Mutating a nanobody against UPF0250 protein DZK25_07950

The target is UPF0250 protein DZK25_07950, from Wenzhouxiangellaceae: MAEEQHSPLEFPCRWPVKAMVTAGEDSLREVLGVIARHAELPEDRDVRIRPSRHGRYESITVVVEAQSRRHLEIIYTEMRALDVVKMTL

The starting nanobody, numbered sequentially along its chain: QVQLQESGGGLVQPGGSLRLSCAASGDISNILLMGWYRQSPGKQRELVATIFWFGYTYHVYSVKGRFTISRENAKNAWYLQMNSLKPEDTGVYYCHALDKGQEDSWGQGTQVTVSS

Computed backbone of the complex, before any changes:
């Protein structure tokens, strides 16, 4: 995540963590496992899965209660380390 | 820790139906997903279907359209409805849970036999 100078985020806040992954149950399990280690399990409406047009990829959006910029950095760092994750936002 | 108990297995003819049940007890508030696995003699245990805590389901290709995983929150129970059963579906079916701490829990298994 590139640093934005003087961004005035106030914590805690709700943050939409998004990852594009190789489609499949194992990709969902890995990404959701990272989030579950660092945040409370979000409610049903705070998780969204959207397949790509050809089904090779899926986007996963999970709204988390972010406690700090470092909290988000840890989540994104662990997600990016997963082979199944192609991109994060 | 979560304890799991399967039921509903049995002997059925090809084309028949069974409904497997999995009763969960213990601390179920941190379950990330529940799954059904099956094991044929001489083979490794394989995933059949998964349901995540937010209701998203996944079924392996070989059972898609025939099997349906579901849950009943009020009873702490999960189900596998198995329709159009084939001899290839024969095996021991295990209920599985994964919690947010990455701890796996397994049931003891229930036998499903599809035979003429």
């Amino acid at each position: 995540m590139a640093e934005e100078q003087h961004s005035p985020l106030e914590f805690p806040c709700r943050w939409p963590v998004k990852a594009m992954v190789t489609a499949g149950e194992d990709s969902l399990r890995e990404v959701l496992g990272v989030i579950a280690r660092h945040a409370e399990l979000p409610e049903d409406r705070d998780v969204r899965i959207r397949p790509s047009r050809h089904g090779r990829y899926e986007s996963i959006t999970v709204v988390v209660e972010a406690q700090s910029r470092r909290h988000l950095e840890i989540i994104y760092t662990e997600m990016r380390a997963l082979d199944v994750v192609k991109m994060t936002l | 820790q979560v304890q799991l108990q399967e039921s509903g297995g049995g002997l059925v003819q090809p084309g028949g139906s069974l409904r497997l049940s999995c009763a969960a007890s213990g601390d179920i508030s941190n379950i990330l997903l529940m799954g059904w696995y099956r094991q044929s003699p001489g083979k490794q245990r394989e995933l059949v279907a998964t349901i995540f805590w937010f209701g998203y389901t996944y079924h392996v290709y070989s059972v898609k359209g025939r099997f349906t995983i579901s849950r009943e929150n009020a009873k702490n129970a999960w189900y596998l409805q198995m329709n159009s059963l084939k001899p290839e579906d024969t095996g021991v079916y295990y209920c599985h849970a994964l919690d947010k701490g990455q701890e796996d829990s397994w049931g003891q298994g229930t036998q499903v036999t599809v035979s003429s």

Every structure and binding effect here is computed, not measured.

1. Variant Y56F with L98K, scored against the target: a large predicted loss in affinity. In CDR2, Phe56 rests on the target's Leu28 and Ile49 just as tyrosine does. In CDR3, Leu98 lies against the target's Arg29, but lysine only grazes it. Placing one positive charge near another may be the problem, though the lost hydroxyl could also matter.

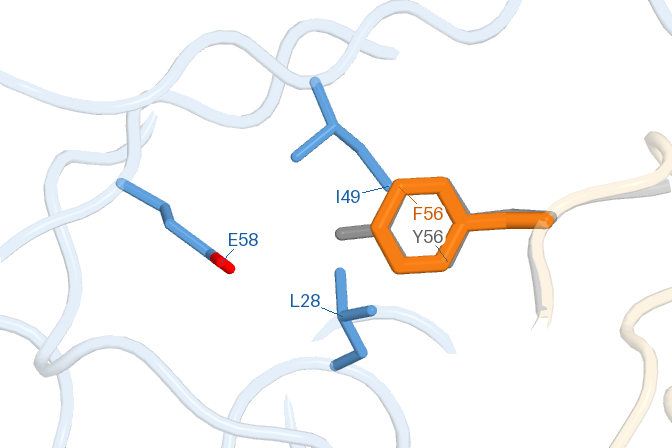
Y56F near target Leu28, Ile49 and Glu58, with the old side chain gray, the new one orange and target residues blue. In every panel, a dashed line is a polar contact in that particular model; the text follows the consensus of the predictions, so the two can differ.

2. Let's talk about W53Y with E103R. The pair is predicted to help binding. Tyr53 in CDR2 keeps tryptophan's contact with target Leu41 and its hydrogen bond to the Pro42 backbone, but touches less of the surrounding hydrophobic patch. Position 103 in CDR3 makes no lasting contact with either charge. The contacts don't explain the gain, but this becomes the best design so far.

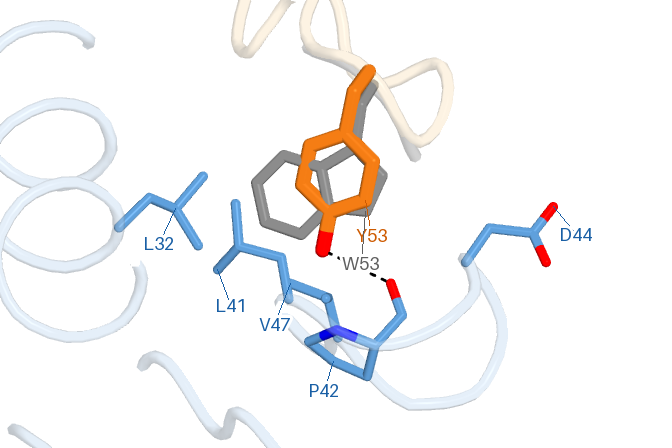
W53Y beside target Leu32, Leu41, Pro42 and Val47.

3. Per the model, L33Y with Q102D probably impairs recognition of the target severely. Tyr33 in CDR1 still leans on target Arg29, but the binder's Leu98 loses hold of that arginine, perhaps displaced by the bulkier ring. In CDR3, the shorter Asp102 gives up glutamine's light touch on target Gly33 and Arg37. Both mutations are dropped.

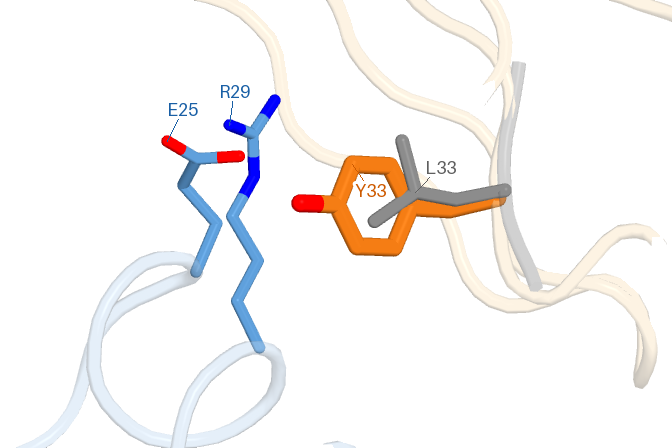
L33Y beside target Glu25 and Arg29.

4. Were the binder to take on Y53F and Y58G, the predicted result would be a large loss of binding. The model cannot place this candidate reliably. Phenylalanine lacks the hydroxyl that could bond to the target's Pro42 backbone, while glycine removes the CDR2 ring that covers target Glu25. Either loss could be responsible.

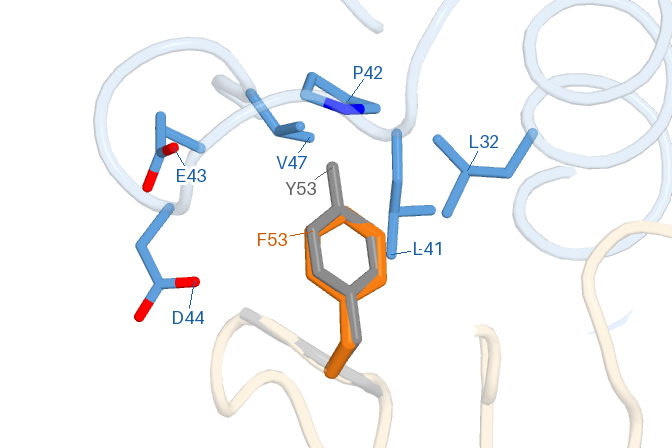
Y53F near target Leu41, Pro42 and Asp44.

5. Variant T50V with Y56N, scored against the target: a steep predicted fall in affinity. No convincing complex emerges. Valine is about the size of Thr50 in CDR2 but cannot make its hydrogen bond to target Glu25, which may leave that charge poorly satisfied. Asparagine is probably too short to replace Tyr56 against target Leu28 and Ile49.

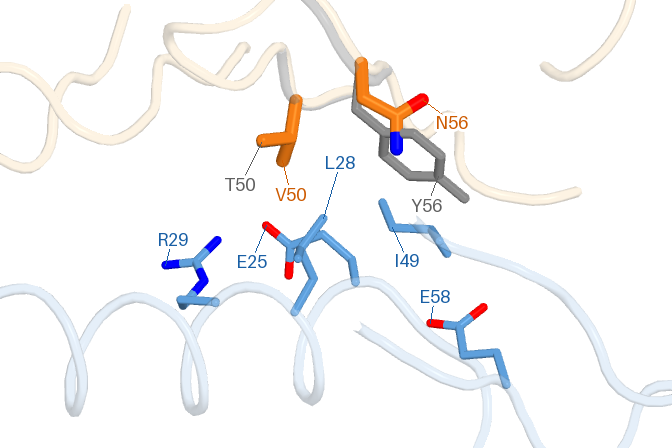
Y56N and T50V overlaid on the earlier pose, near target Glu25, Leu28 and Ile49.

6. Let's talk about L33Y with F52V. Together they are predicted to hurt binding badly, leaving the binder's position uncertain. Phe52 in CDR2 spans the target's helical residues Glu25, Leu28, Arg29 and Leu32, an area valine is unlikely to fill. Tyr33, next to target Arg29, also features in candidate 3, so the blame may be shared.

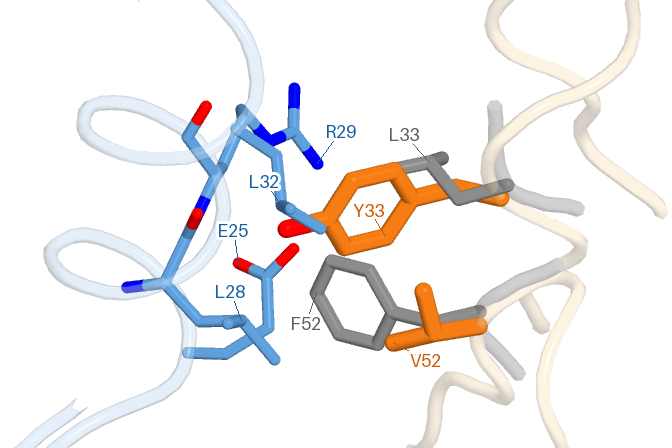
L33Y and F52V beside target Glu25, Leu28, Arg29 and Leu32.

7. Per the model, combining I31L, M34A, Y56R and Y58W probably enhances recognition of the target. Where Tyr56 rests on target Leu28 and Ile49, arginine forms a salt bridge with Asp44 and hydrogen bonds to the backbones of Asp44 and Val47. Trp58 keeps an aromatic ring on target Glu25, and CDR1 positions 31 and 34 make no stable contact before or after. Arg56 is a plausible source of the gain, though it isn't tested alone. All four mutations join the best design so far.

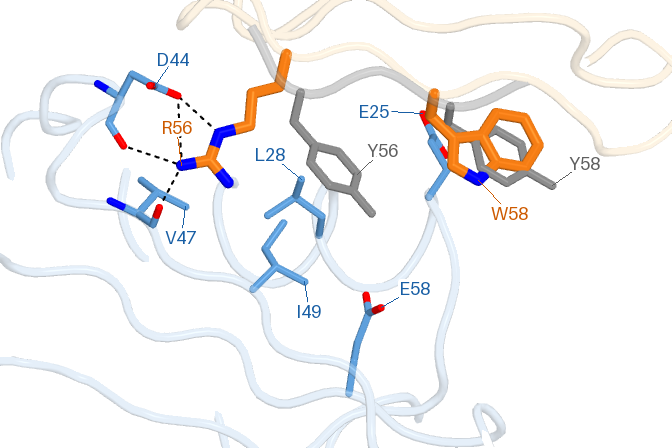
Y56R and Y58W near target Glu25, Asp44, Val47 and Ile49.

8. Were the binder to take on L98E and Q102R, the expected result would be weaker binding. Glu98 trades leucine's packing on target Arg29 for a salt bridge. Arg102 pairs with target Glu30, where glutamine only brushes Gly33, Val34 and Arg37. Exposed charges are already well served by water, which may be why two new bridges don't pay off.

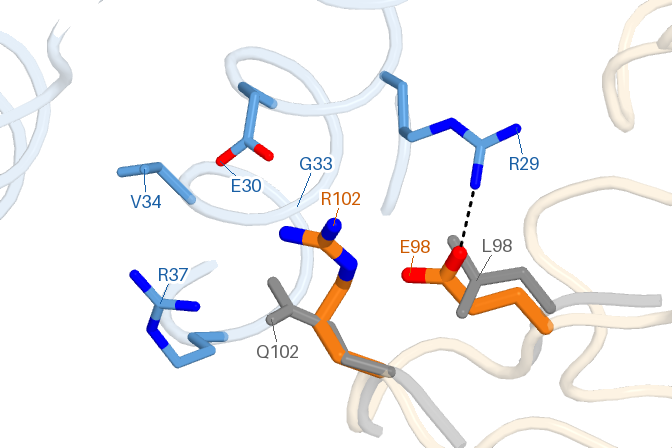
Q102R and L98E near target Arg29, Glu30 and Arg37.

9. Variant L32I, Y53D, R56Y and L98Y, scored against the target: a large computed loss in affinity. The candidate finds no dependable fit. Asp53 brings a charge to the hydrophobic patch of target Leu32, Leu41 and Pro42, and Tyr56 cannot form the salt bridge to Asp44. The other mutations reshape CDR1's contact with that patch and CDR3's with target Arg29, so no single cause can be separated out.

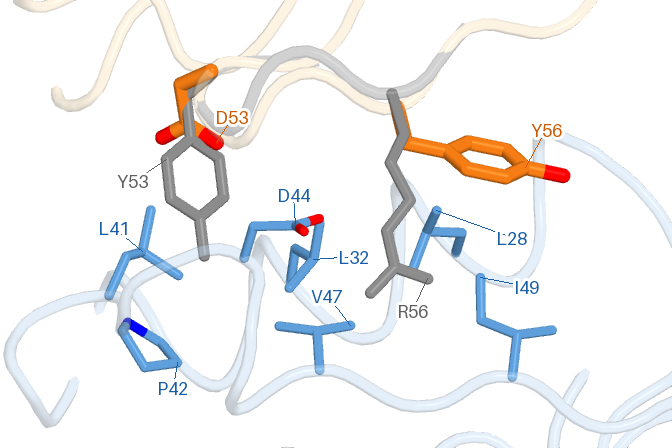
R56Y and Y53D overlaid on the earlier pose, near target Leu41, Pro42 and Asp44.

10. Let's talk about L32E, F52N, Y53L and K100V. They are predicted to hurt binding greatly, and the model settles on no clear arrangement. Glu32 and Asn52 put polar groups where the binder covers the target's Leu32, probably a poor match. Leu53 has no side-chain donor for the target's Pro42 backbone, and Val100 in CDR3 lacks lysine's reach toward target Ala36 and Leu41.

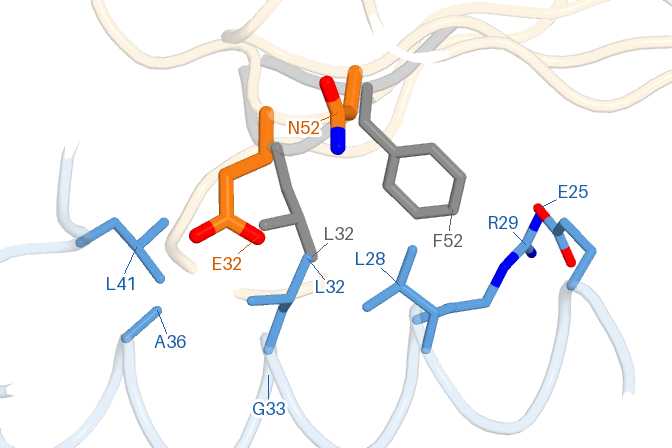
F52N and L32E overlaid on the earlier pose, near target Leu28, Leu32 and Leu41.

11. Per the model, combining L33D, Y53K, R56N and H96E probably impairs recognition sharply. Acids at 33 and at 96 in CDR3 might seem to suit target Arg29, which Leu33 presses on and His96 skims, yet no reliable complex forms. Lys53 also replaces a ring on the hydrophobic patch with a charge, and Asn56 forfeits the salt bridge to target Asp44.

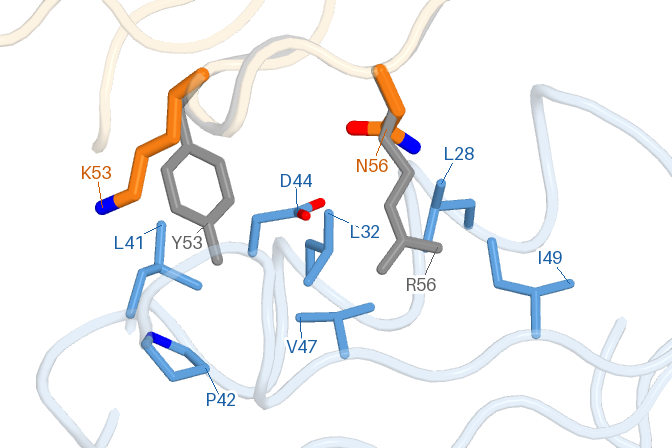
R56N and Y53K overlaid on the earlier pose, near target Leu41, Pro42 and Asp44.

12. Were the binder to take on F54M and L98E, the modelled result would be a loss of binding. Met54 in CDR2 keeps phenylalanine's contacts with target Asp44 and Val47 but not Leu32, and Glu98 again bridges to target Arg29. Two hydrogen bonds disappear: framework Tyr37 to target Arg29, and Arg56 to the target's Asp44 backbone. Glu98 is shared with candidate 8, suggesting that leucine suits this spot better.

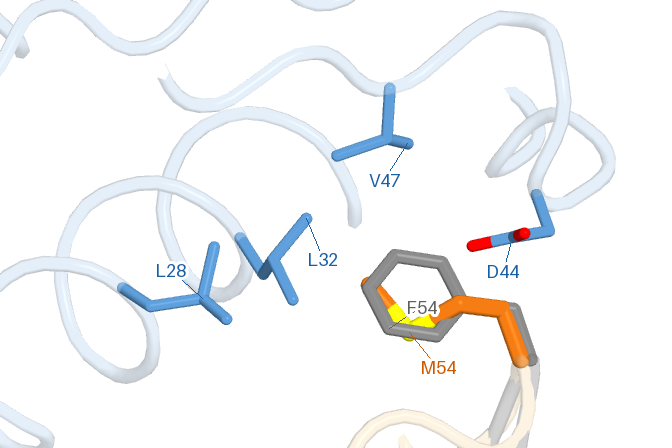
F54M beside target Leu32, Asp44 and Val47.

13. Variant F54M with Q102R, scored against the target: a large predicted drop in affinity. Met54 makes the same contacts as in candidate 12, and the same two hydrogen bonds vanish. Arg102 reaches target Glu30 but also sits close to target Arg37. Repulsion between the arginines may outweigh the salt bridge.

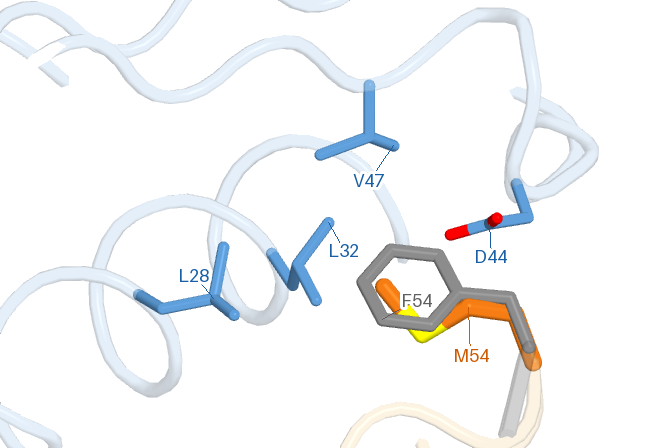
F54M near target Leu28, Leu32, Asp44 and Val47.

14. Let's talk about T50H with W58R. This pair is predicted to hurt binding. His50 loses threonine's hydrogen bond to target Glu25 and only just reaches Arg29. Arg58 leaves Glu25 for a salt bridge with target Glu58, and the binder's Phe52 slips off Glu25 too. Although binder Val60 moves in, dismantling the contacts around this glutamate probably costs more than the new ones return.

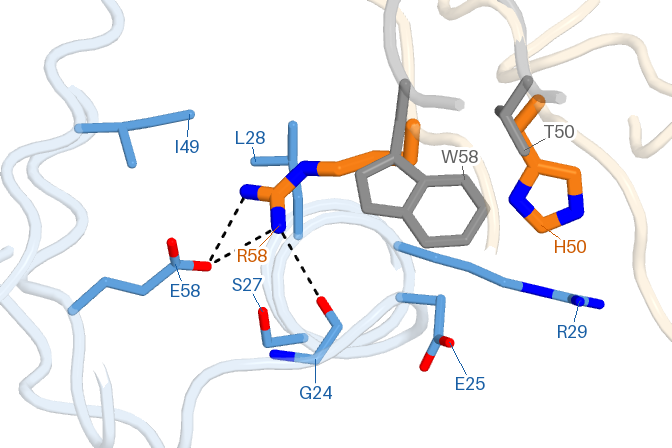
W58R and T50H near target Glu25, Arg29 and Glu58.

15. Per the model, Y53G with H96Y probably impairs recognition heavily. How this candidate would dock is unclear. Glycine removes the whole side chain that lies on target Leu32, Leu41 and Pro42, and may loosen CDR2. Tyr96 adds bulk near target Arg29, where histidine makes only a faint contact.

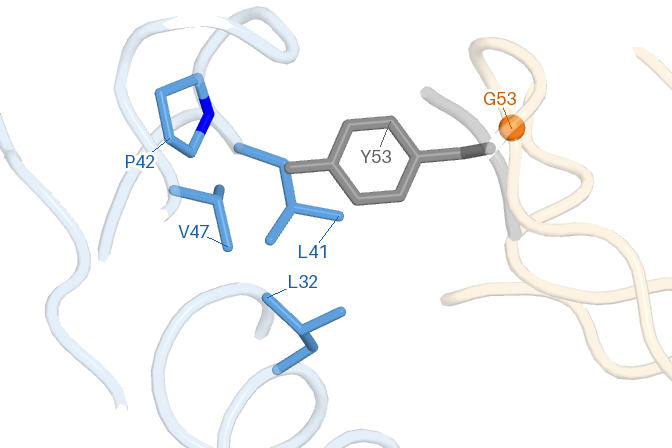
Y53G overlaid on the earlier pose, near target Leu32, Leu41 and Pro42.

16. Were the binder to take on L33H and F52I, the predicted result would be much weaker binding. Again, no trustworthy complex appears. Isoleucine is hydrophobic but, like valine in candidate 6, lacks the broad face that Phe52 lays on the target helix. His33 also puts a polar ring where leucine meets target Arg29, so neither effect is isolated.

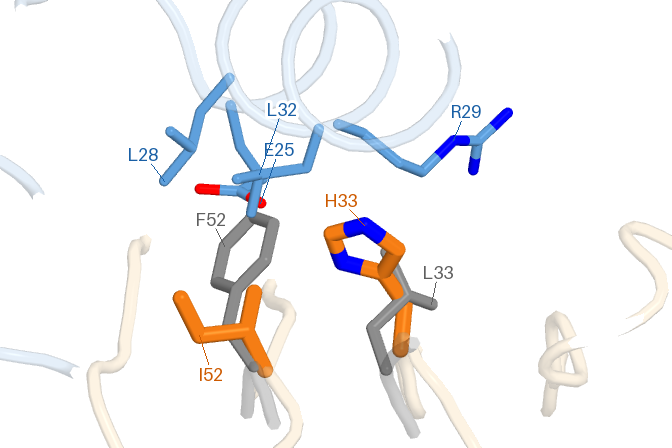
F52I and L33H beside target Glu25, Leu28, Arg29 and Leu32.

17. Variant N30K with F54M, scored against the target: a predicted gain in affinity. Position 30 in CDR1 has no persistent contact as asparagine or lysine. Met54 again touches target Asp44 and Val47 without Leu32, but this time the hydrogen bonds from Tyr37 and Arg56 survive. The contacts don't account for the gain, though it suggests that Glu98 and Arg102 are the likelier liabilities in candidates 12 and 13. This is now the best design so far.

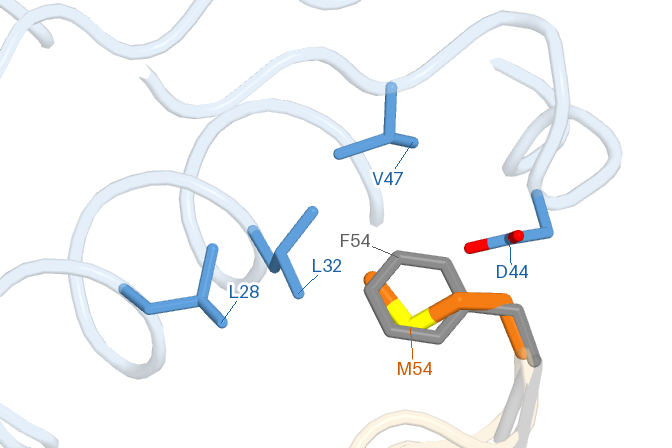
F54M with target Leu28, Leu32, Asp44 and Val47.

18. Let's talk about L33M, Y53W, M54L and Q102M. The set is predicted to hurt binding severely, with no well-defined complex. Met102 cannot keep the hydrogen bond that glutamine now makes to target Arg37. The others alter hydrophobic contacts with target Arg29, Leu41 and Val47. Trp53 is accommodated in the starting design, so it may depend on its neighbors or not be at fault.

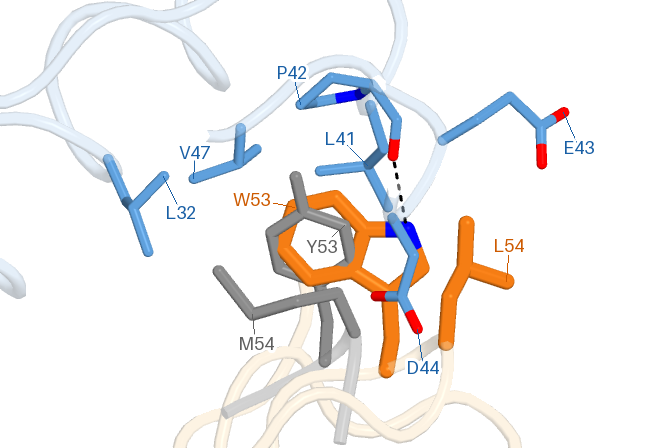
Y53W and M54L near target Leu41, Pro42, Asp44 and Val47.

19. Per the model, combining T50Q, M54V, K100Y and Q102W probably impairs recognition greatly. The binder's placement is again unresolved. Gln50 may be too long to reproduce threonine's bond to target Glu25, and Val54 too short to reach Asp44 and Val47. Large rings replace Lys100, which grazes target Ala36, and Gln102, which bonds to Arg37, possibly crowding the helix.

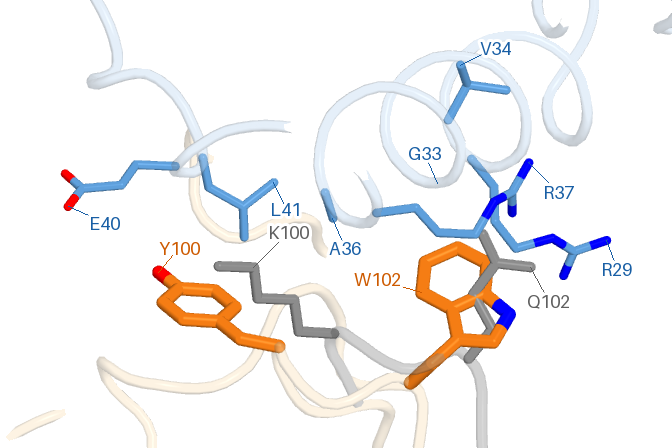
Q102W and K100Y near target Gly33, Ala36 and Arg37.

Candidate 17 is the best overall, predicted to bind far better than the start, with a confidently modelled interface. It carries N30K, I31L, M34A, W53Y, F54M, Y56R, Y58W and E103R.

Its sequence is: QVQLQESGGGLVQPGGSLRLSCAASGDISKLLLAGWYRQSPGKQRELVATIFYMGRTWHVYSVKGRFTISRENAKNAWYLQMNSLKPEDTGVYYCHALDKGQRDSWGQGTQVTVSS

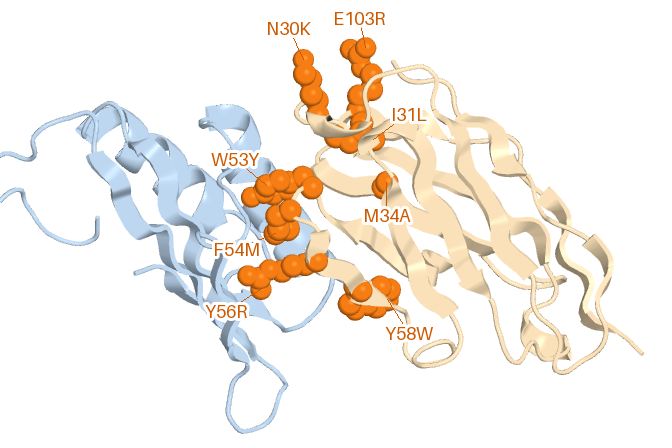
The final complex, with the target pale blue, the binder pale orange and side chains that differ from the start as orange spheres.

So what does this target want? Since the mutations come in groups, each preference is an inference, but the predictions favor an interface carried by CDR2. That means a broad aromatic at 52 across the target helix, and tyrosine at 53 to cover target Leu32, Leu41 and Pro42 while bonding to the backbone. Methionine or phenylalanine fits at 54, and arginine at 56 reaches target Asp44 and the Val47 backbone. Target Glu25 is best met by a small hydrogen-bond donor, Thr50, with an aromatic at 58 and framework Leu47 alongside.

Around the edges, the predictions favor keeping the binder's leucines at 32, 33 and 98, Tyr37 bonded to target Arg29, and neutral Gln102 beside target Arg37. They disfavor shrinking the aromatics at 52, 53 and 58, putting charges on the hydrophobic patch, and giving up packing or hydrogen bonds for new salt bridges at 58, 98 or 102.